# Designing a minibinder for a Vibrio BcepMu gp16 family protein

The target is a phage-associated protein of the BcepMu gp16 family, from Vibrio.

Target sequence: MKKVTSPLSAEQFNALKSGFVKQGTSFSRWCLDHGLNRANTKSAILGSWNGPKACELRTEAVIASGIYNELI

Starting binder sequence: NIPKLAKKEMKKREKAVKEVKALEDAFLDAEMDFQEDPKDFLKNAGEYFSLLQELAAKMSSPEAAKKFEELSKRFEELVKKAAAQ

Predicted starting complex, target first:
Amino acid sequence: MKKVTSPLSAEQFNALKSGFVKQGTSFSRWCLDHGLNRANTKSAILGSWNGPKACELRTEAVIASGIYNELI
Amino acid sequence: NIPKLAKKEMKKREKAVKEVKALEDAFLDAEMDFQEDPKDFLKNAGEYFSLLQELAAKMSSPEAAKKFEELSKRFEELVKKAAAQ
Repeated sequence: MKKVTSPLSAEQFNALKSGFVKQGTSFSRWCLDHGLNRANTKSAILGSWNGPKACELRTEAVIASGIYNELI
Repeated sequence: NIPKLAKKEMKKREKAVKEVKALEDAFLDAEMDFQEDPKDFLKNAGEYFSLLQELAAKMSSPEAAKKFEELSKRFEELVKKAAAQ
């Protein structure tokens, strides 16, 4: 499965949040359940930091949200 | 038959709990985005509320309807707070 190496746009981040909500959870709930800092995870997704760990975290969030195939 | 009625009531309560949790979790995103960046929250307020409305529209429990009304009032207050900043 390919890593999501490009930051998400604000519109794509909104799609990610909607993806979690459609599953009966939320981005916030997902972060809490995984012991993740929400603001830090959001920063990785939007590209405020973009190292290997940020790409891994972004990829995990995109996959978990159900929008991976839409992003490609 | 009493066991059949108890099982049916338990299923209704389980559904209500799930529906309320889903609404609360969806609202948590709005609340956290408000705290992190009120200006960005305000720009996206319509999308947050539309998503909450769409979620609630698929729900059937009275508990979910009551929770949605409660969260709608809280959402309005977040919008007012963000607009005042």

Every structure here, and every gain, loss or tie, is a computational estimate rather than a measurement.

## Trial 1: L5→M

Problem: Is the L5→M variant predicted to out-bind the starting design, our first template?

Solution: No, it ties. Neither leucine nor methionine at this spot in the binder's first helix makes steady contact with the target. The template keeps L5.

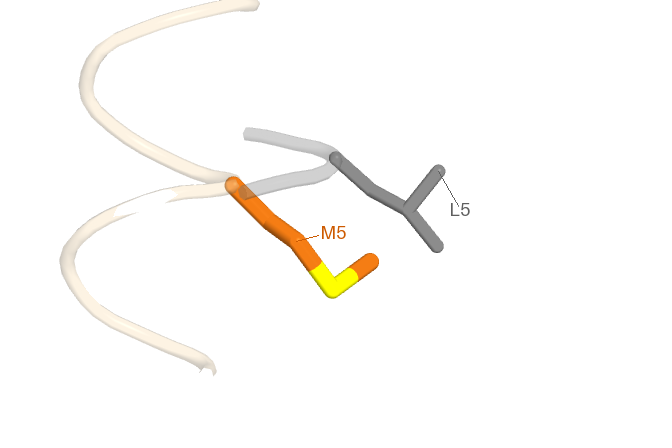
L5→M, with no target residue near enough to draw; close-ups show the old side chain in gray, the new in orange and target residues in blue. The close-ups each come from a single predicted structure, whose polar contacts are dashed; only those that persist from model to model count as bonds in the text.

## Trial 2: D29→H

Problem: Is predicted binding with D29→H better, worse or the same?

Solution: Far worse. The binder's D29, in the first helix, hydrogen-bonds to the backbone and side chain of target S28 and forms a salt bridge with target R38. With the bulkier, mostly neutral histidine, no reliable complex emerges. D29 stays.

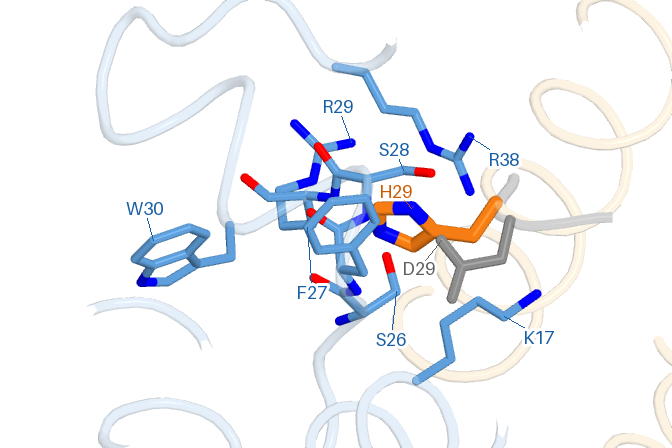
D29→H overlaid on the template's pose, with target residues including S28 and R38.

## Trial 3: A26→R

Problem: Would you expect A26→R to help the binder engage the target?

Solution: No, it should hinder engagement severely. The binder's A26 rests against target V21, while the arginine variant has no dependable placement. A long, charged side chain probably suits this small hydrophobic contact poorly. A26 stays.

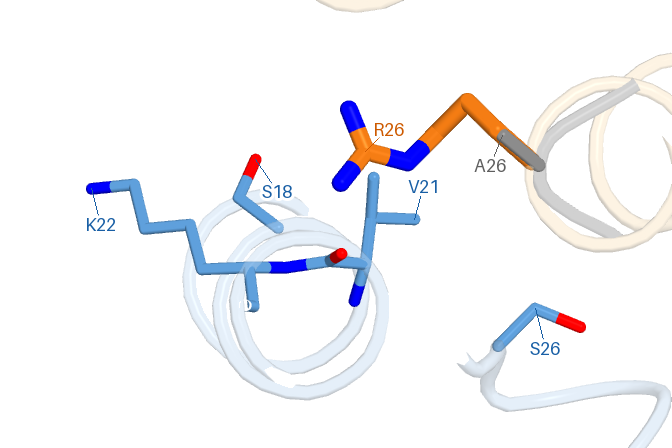
A26→R overlaid on the template's pose, near target S18, V21, K22 and S26.

## Trial 4: D29→N

Problem: What is the predicted binding outcome of D29→N?

Solution: A large reduction, with no trustworthy bound arrangement. Asparagine is about aspartate's size and can still hydrogen-bond, but it cannot form the salt bridge to target R38. That suggests the charge itself matters, and the template keeps D29.

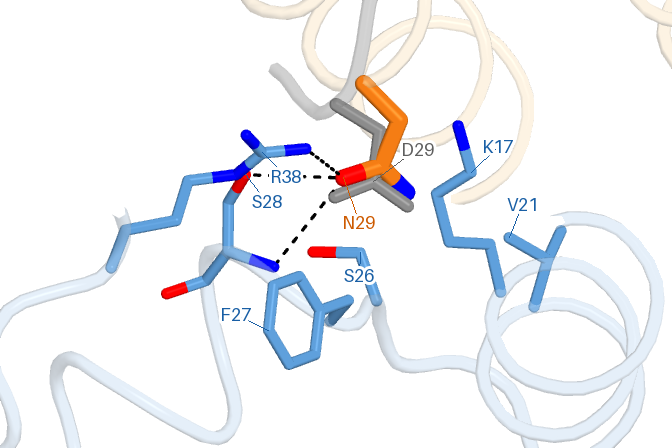
D29→N, with target residues including S26, S28 and R38.

## Trial 5: D25→Q

Problem: Does D25→Q enhance modelled binding?

Solution: No, it is essentially unaltered. The binder's D25 lies against target T25 and R29, with a backbone hydrogen bond involving S26 and a salt bridge to R29. Glutamine gives up R29 but touches T25 and hydrogen-bonds to S26.

Elsewhere, binder D29 gains contacts with target K17, F27 and R38. Binder A22 and L51 lose target G24 and V21, respectively, and binder K21 no longer sits near the like-charged R29. These shifts may cancel out. D25 stays.

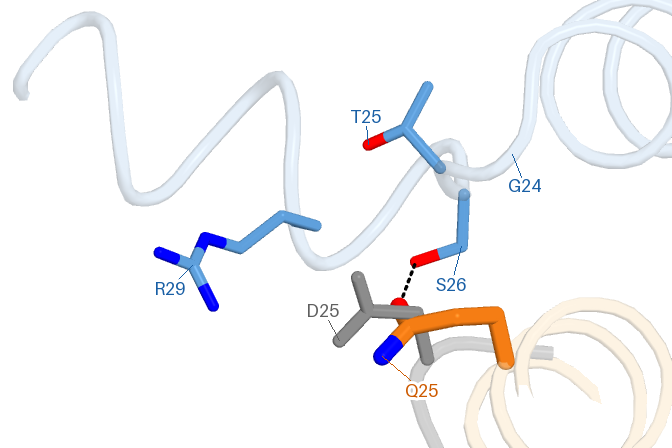
D25→Q beside target G24, T25, S26 and R29.

## Trial 6: A26→H

Problem: Is the A26→H variant predicted to be the better binder?

Solution: No, it is predicted to be far worse. Alanine's contact with target V21 gives way to an uncertain placement of the whole binder. Histidine and arginine are both much larger than alanine, so crowding is a plausible shared cause. A26 stays.

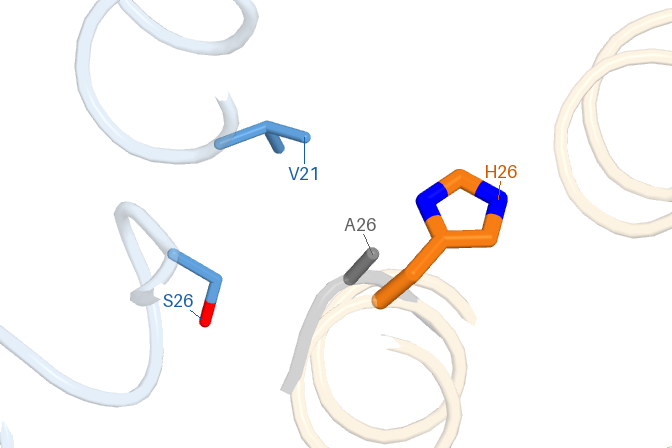
A26→H beside target V21 and S26.

## Trial 7: L28→E

Problem: Can the L28→E variant out-bind the template in the model?

Solution: No, it falls far short. Both side chains touch target S28 from the first helix, though binder D25 loses its contact with target T25. So small a change hardly explains the drop; burying a charge where leucine sat may be costly. L28 stays.

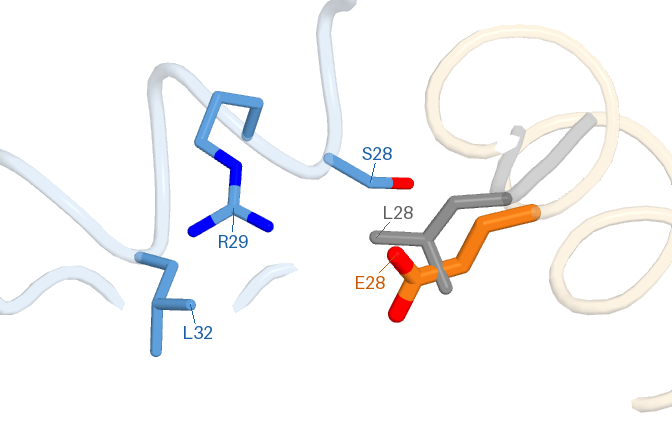
L28→E beside target S28, R29 and L32.

## Trial 8: D29→Y

Problem: Does D29→Y leave predicted binding better, worse or the same?

Solution: Far worse. Aspartate's bonds to target S28 and R38 are exchanged for a large neutral ring, and the model finds no convincing fit. Every replacement tried here removes the negative charge, the likeliest common cause. D29 stays.

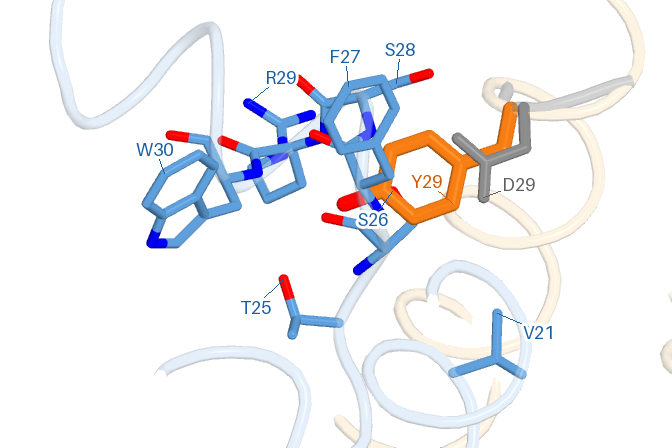
D29→Y overlaid on the template's pose, with target residues including S26, F27 and S28.

## Trial 9: D33→Y

Problem: Would you expect D33→Y to help engagement?

Solution: No, it should hinder it greatly. The binder's D33, further along the first helix, forms salt bridges with target K17, R38 and K42. Tyrosine yields no reliable complex, probably because it offers this positive cluster bulk without a countercharge. D33 stays for this round.

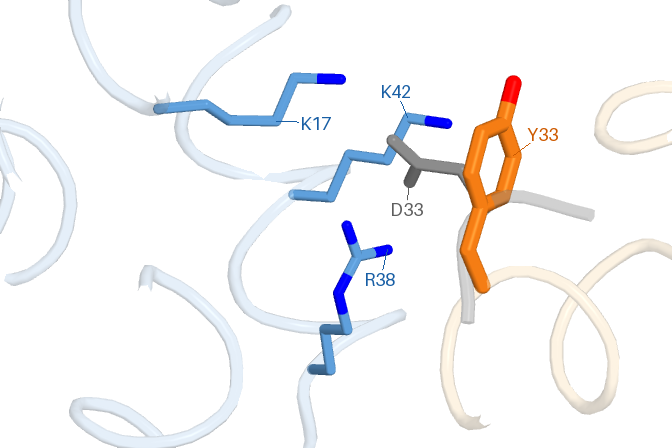
D33→Y beside target K17, R38 and K42.

## Trial 10: D33→E

Problem: What is the computed binding outcome of D33→E?

Solution: An improvement. Glutamate keeps the charge and the salt bridges to target R38 and K42, but lets go of K17. Binder D40 replaces E36 as a partner for K42, while binder L28 gains contact with target R29, and binder M32 with target S28.

The longer acid may let the helix settle more snugly. This variant becomes the template.

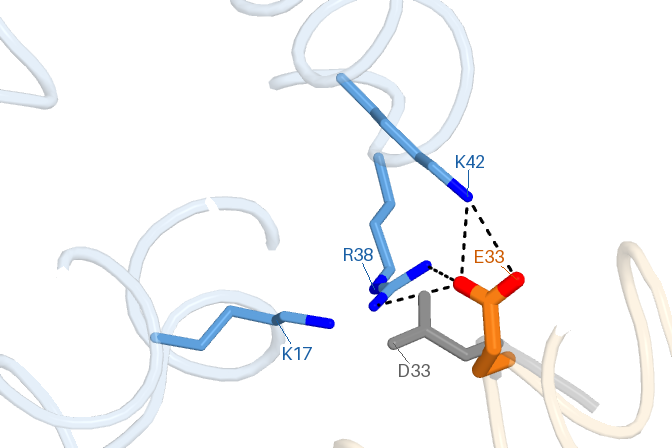
D33→E beside target K17, R38 and K42.

## Trial 11: E36→M

Problem: Does E36→M enhance predicted binding?

Solution: No, it reduces it sharply. The binder's E36 lies against target R38 and A39 and forms a salt bridge with R38. The methionine variant cannot be placed with confidence, so the cause is unclear, though a long hydrophobic side chain may fit poorly here. E36 stays.

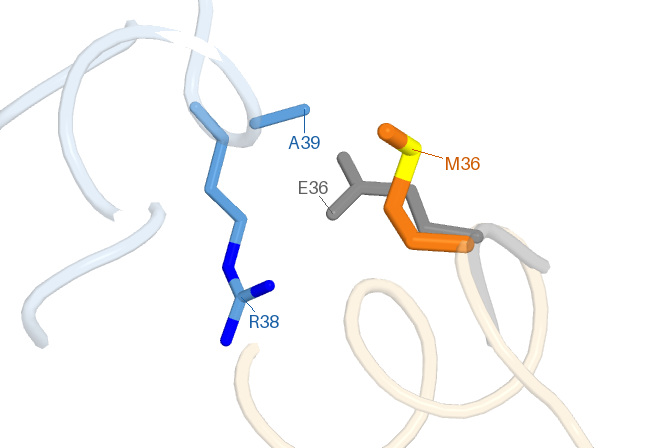
E36→M overlaid on the template's pose, near target R38 and A39.

## Trial 12: E47→Q

Problem: Is the E47→Q variant predicted to be the better binder?

Solution: No, it is predicted to be much worse. From the binder's second helix, glutamate and glutamine both hydrogen-bond to target N14. Binder E36 stops packing against target R38, but the contacts do not really account for such a loss. The substitution is dropped.

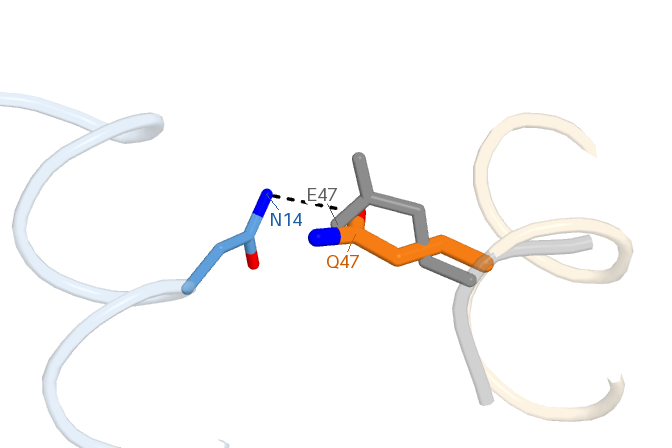
E47→Q beside target N14.

## Trial 13: K15→E

Problem: Can the K15→E variant out-bind the template in the model?

Solution: No, it ties. The substitution reverses a charge in the binder's first helix, but neither side chain has a lasting target contact. K15 stays.

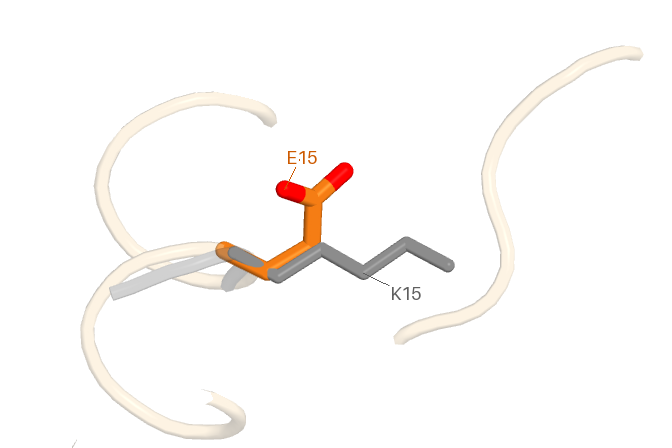
K15→E, with no target residue near enough to draw.

## Trial 14: E47→M

Problem: Is predicted binding with E47→M better, worse or the same?

Solution: Better. Glutamate's hydrogen bond to target N14 becomes a packing contact from methionine. A flexible nonpolar side chain may cover this surface well, although that does not explain why glutamine fares so much worse than glutamate. The variant, carrying E33 and M47, becomes the template.

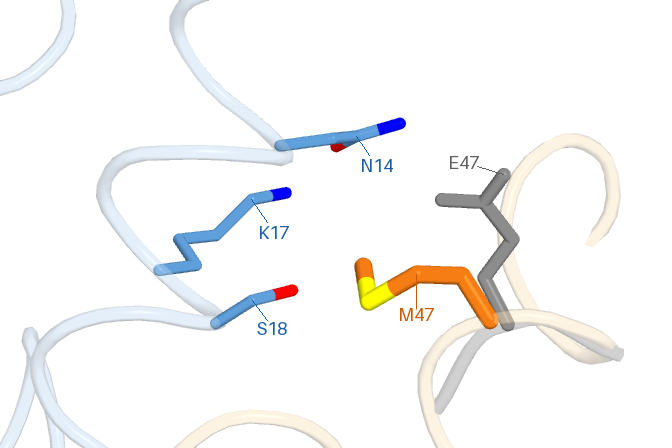
E47→M beside target N14, K17 and S18.

## Trial 15: E36→A

Problem: Would you expect E36→A to help the binder engage the target?

Solution: No, predicted engagement seems unaffected. Alanine gives up both the packing against target R38 and A39 and the salt bridge to R38, so these appear dispensable in this template. The earlier loss with methionine may reflect the side chain added, though that trial used a different template. E36 stays.

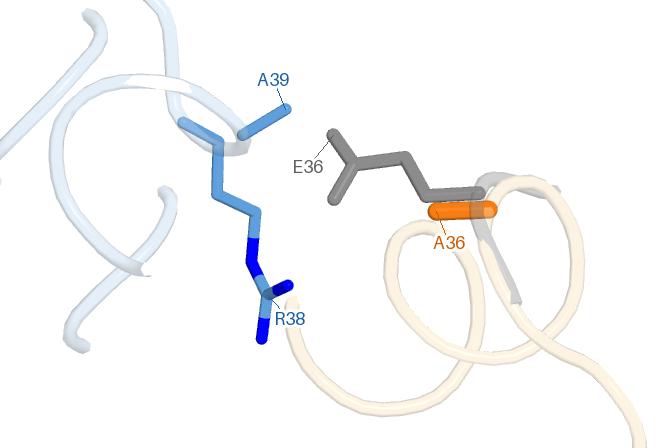
E36→A beside target R38 and A39.

## Trial 16: A56→V

Problem: What is the predicted binding outcome of A56→V?

Solution: No meaningful shift. Neither alanine nor the larger valine engages the target steadily from this position in the binder's second helix. A56 stays.

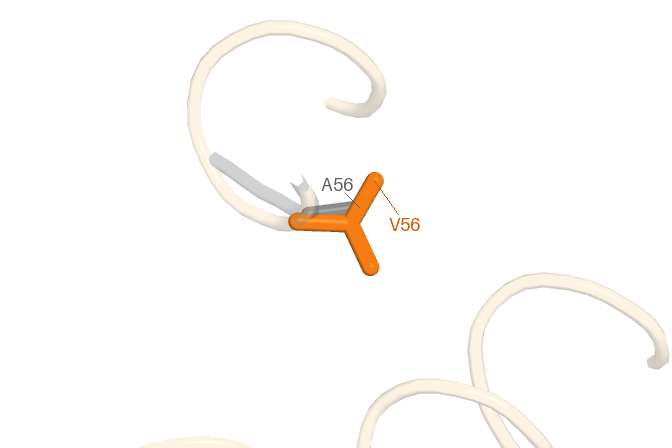
A56→V, with no target residue near enough to draw.

## The final design

The best design carries D33→E and E47→M. It is predicted to bind far better than the starting design, with a confidently modelled interface.

Final binder sequence: NIPKLAKKEMKKREKAVKEVKALEDAFLDAEMEFQEDPKDFLKNAGMYFSLLQELAAKMSSPEAAKKFEELSKRFEELVKKAAAQ

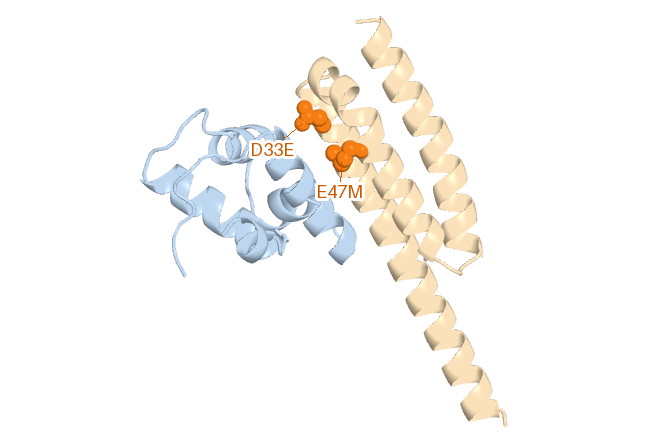
The final complex, with the target in pale blue, the binder in pale orange and the substituted side chains as orange spheres.

## What this target wants

The predictions favor acidic side chains on the binder's first helix, facing target R38 and K42. Position 29 wants aspartate, which also hydrogen-bonds to target S28; even asparagine is a poor stand-in. Position 33 does best with glutamate. Other salt bridges look more negotiable, since the binder tolerates Q25 and A36.

Around those charges, the models favor nonpolar packing: a small alanine at binder position 26 against target V21, leucine at 28 against target S28 and R29, and methionine at 47 against target N14. Binder M32, D40, N44, Y48, L51 and L55 also contact the target, but their preferences are untested.

The predictions argue against neutralizing binder position 29, enlarging 26, or placing glutamate at 28, tyrosine at 33, methionine at 36 or glutamine at 47. The substitutions tried away from the interface, at 5, 15 and 56, make little predicted difference.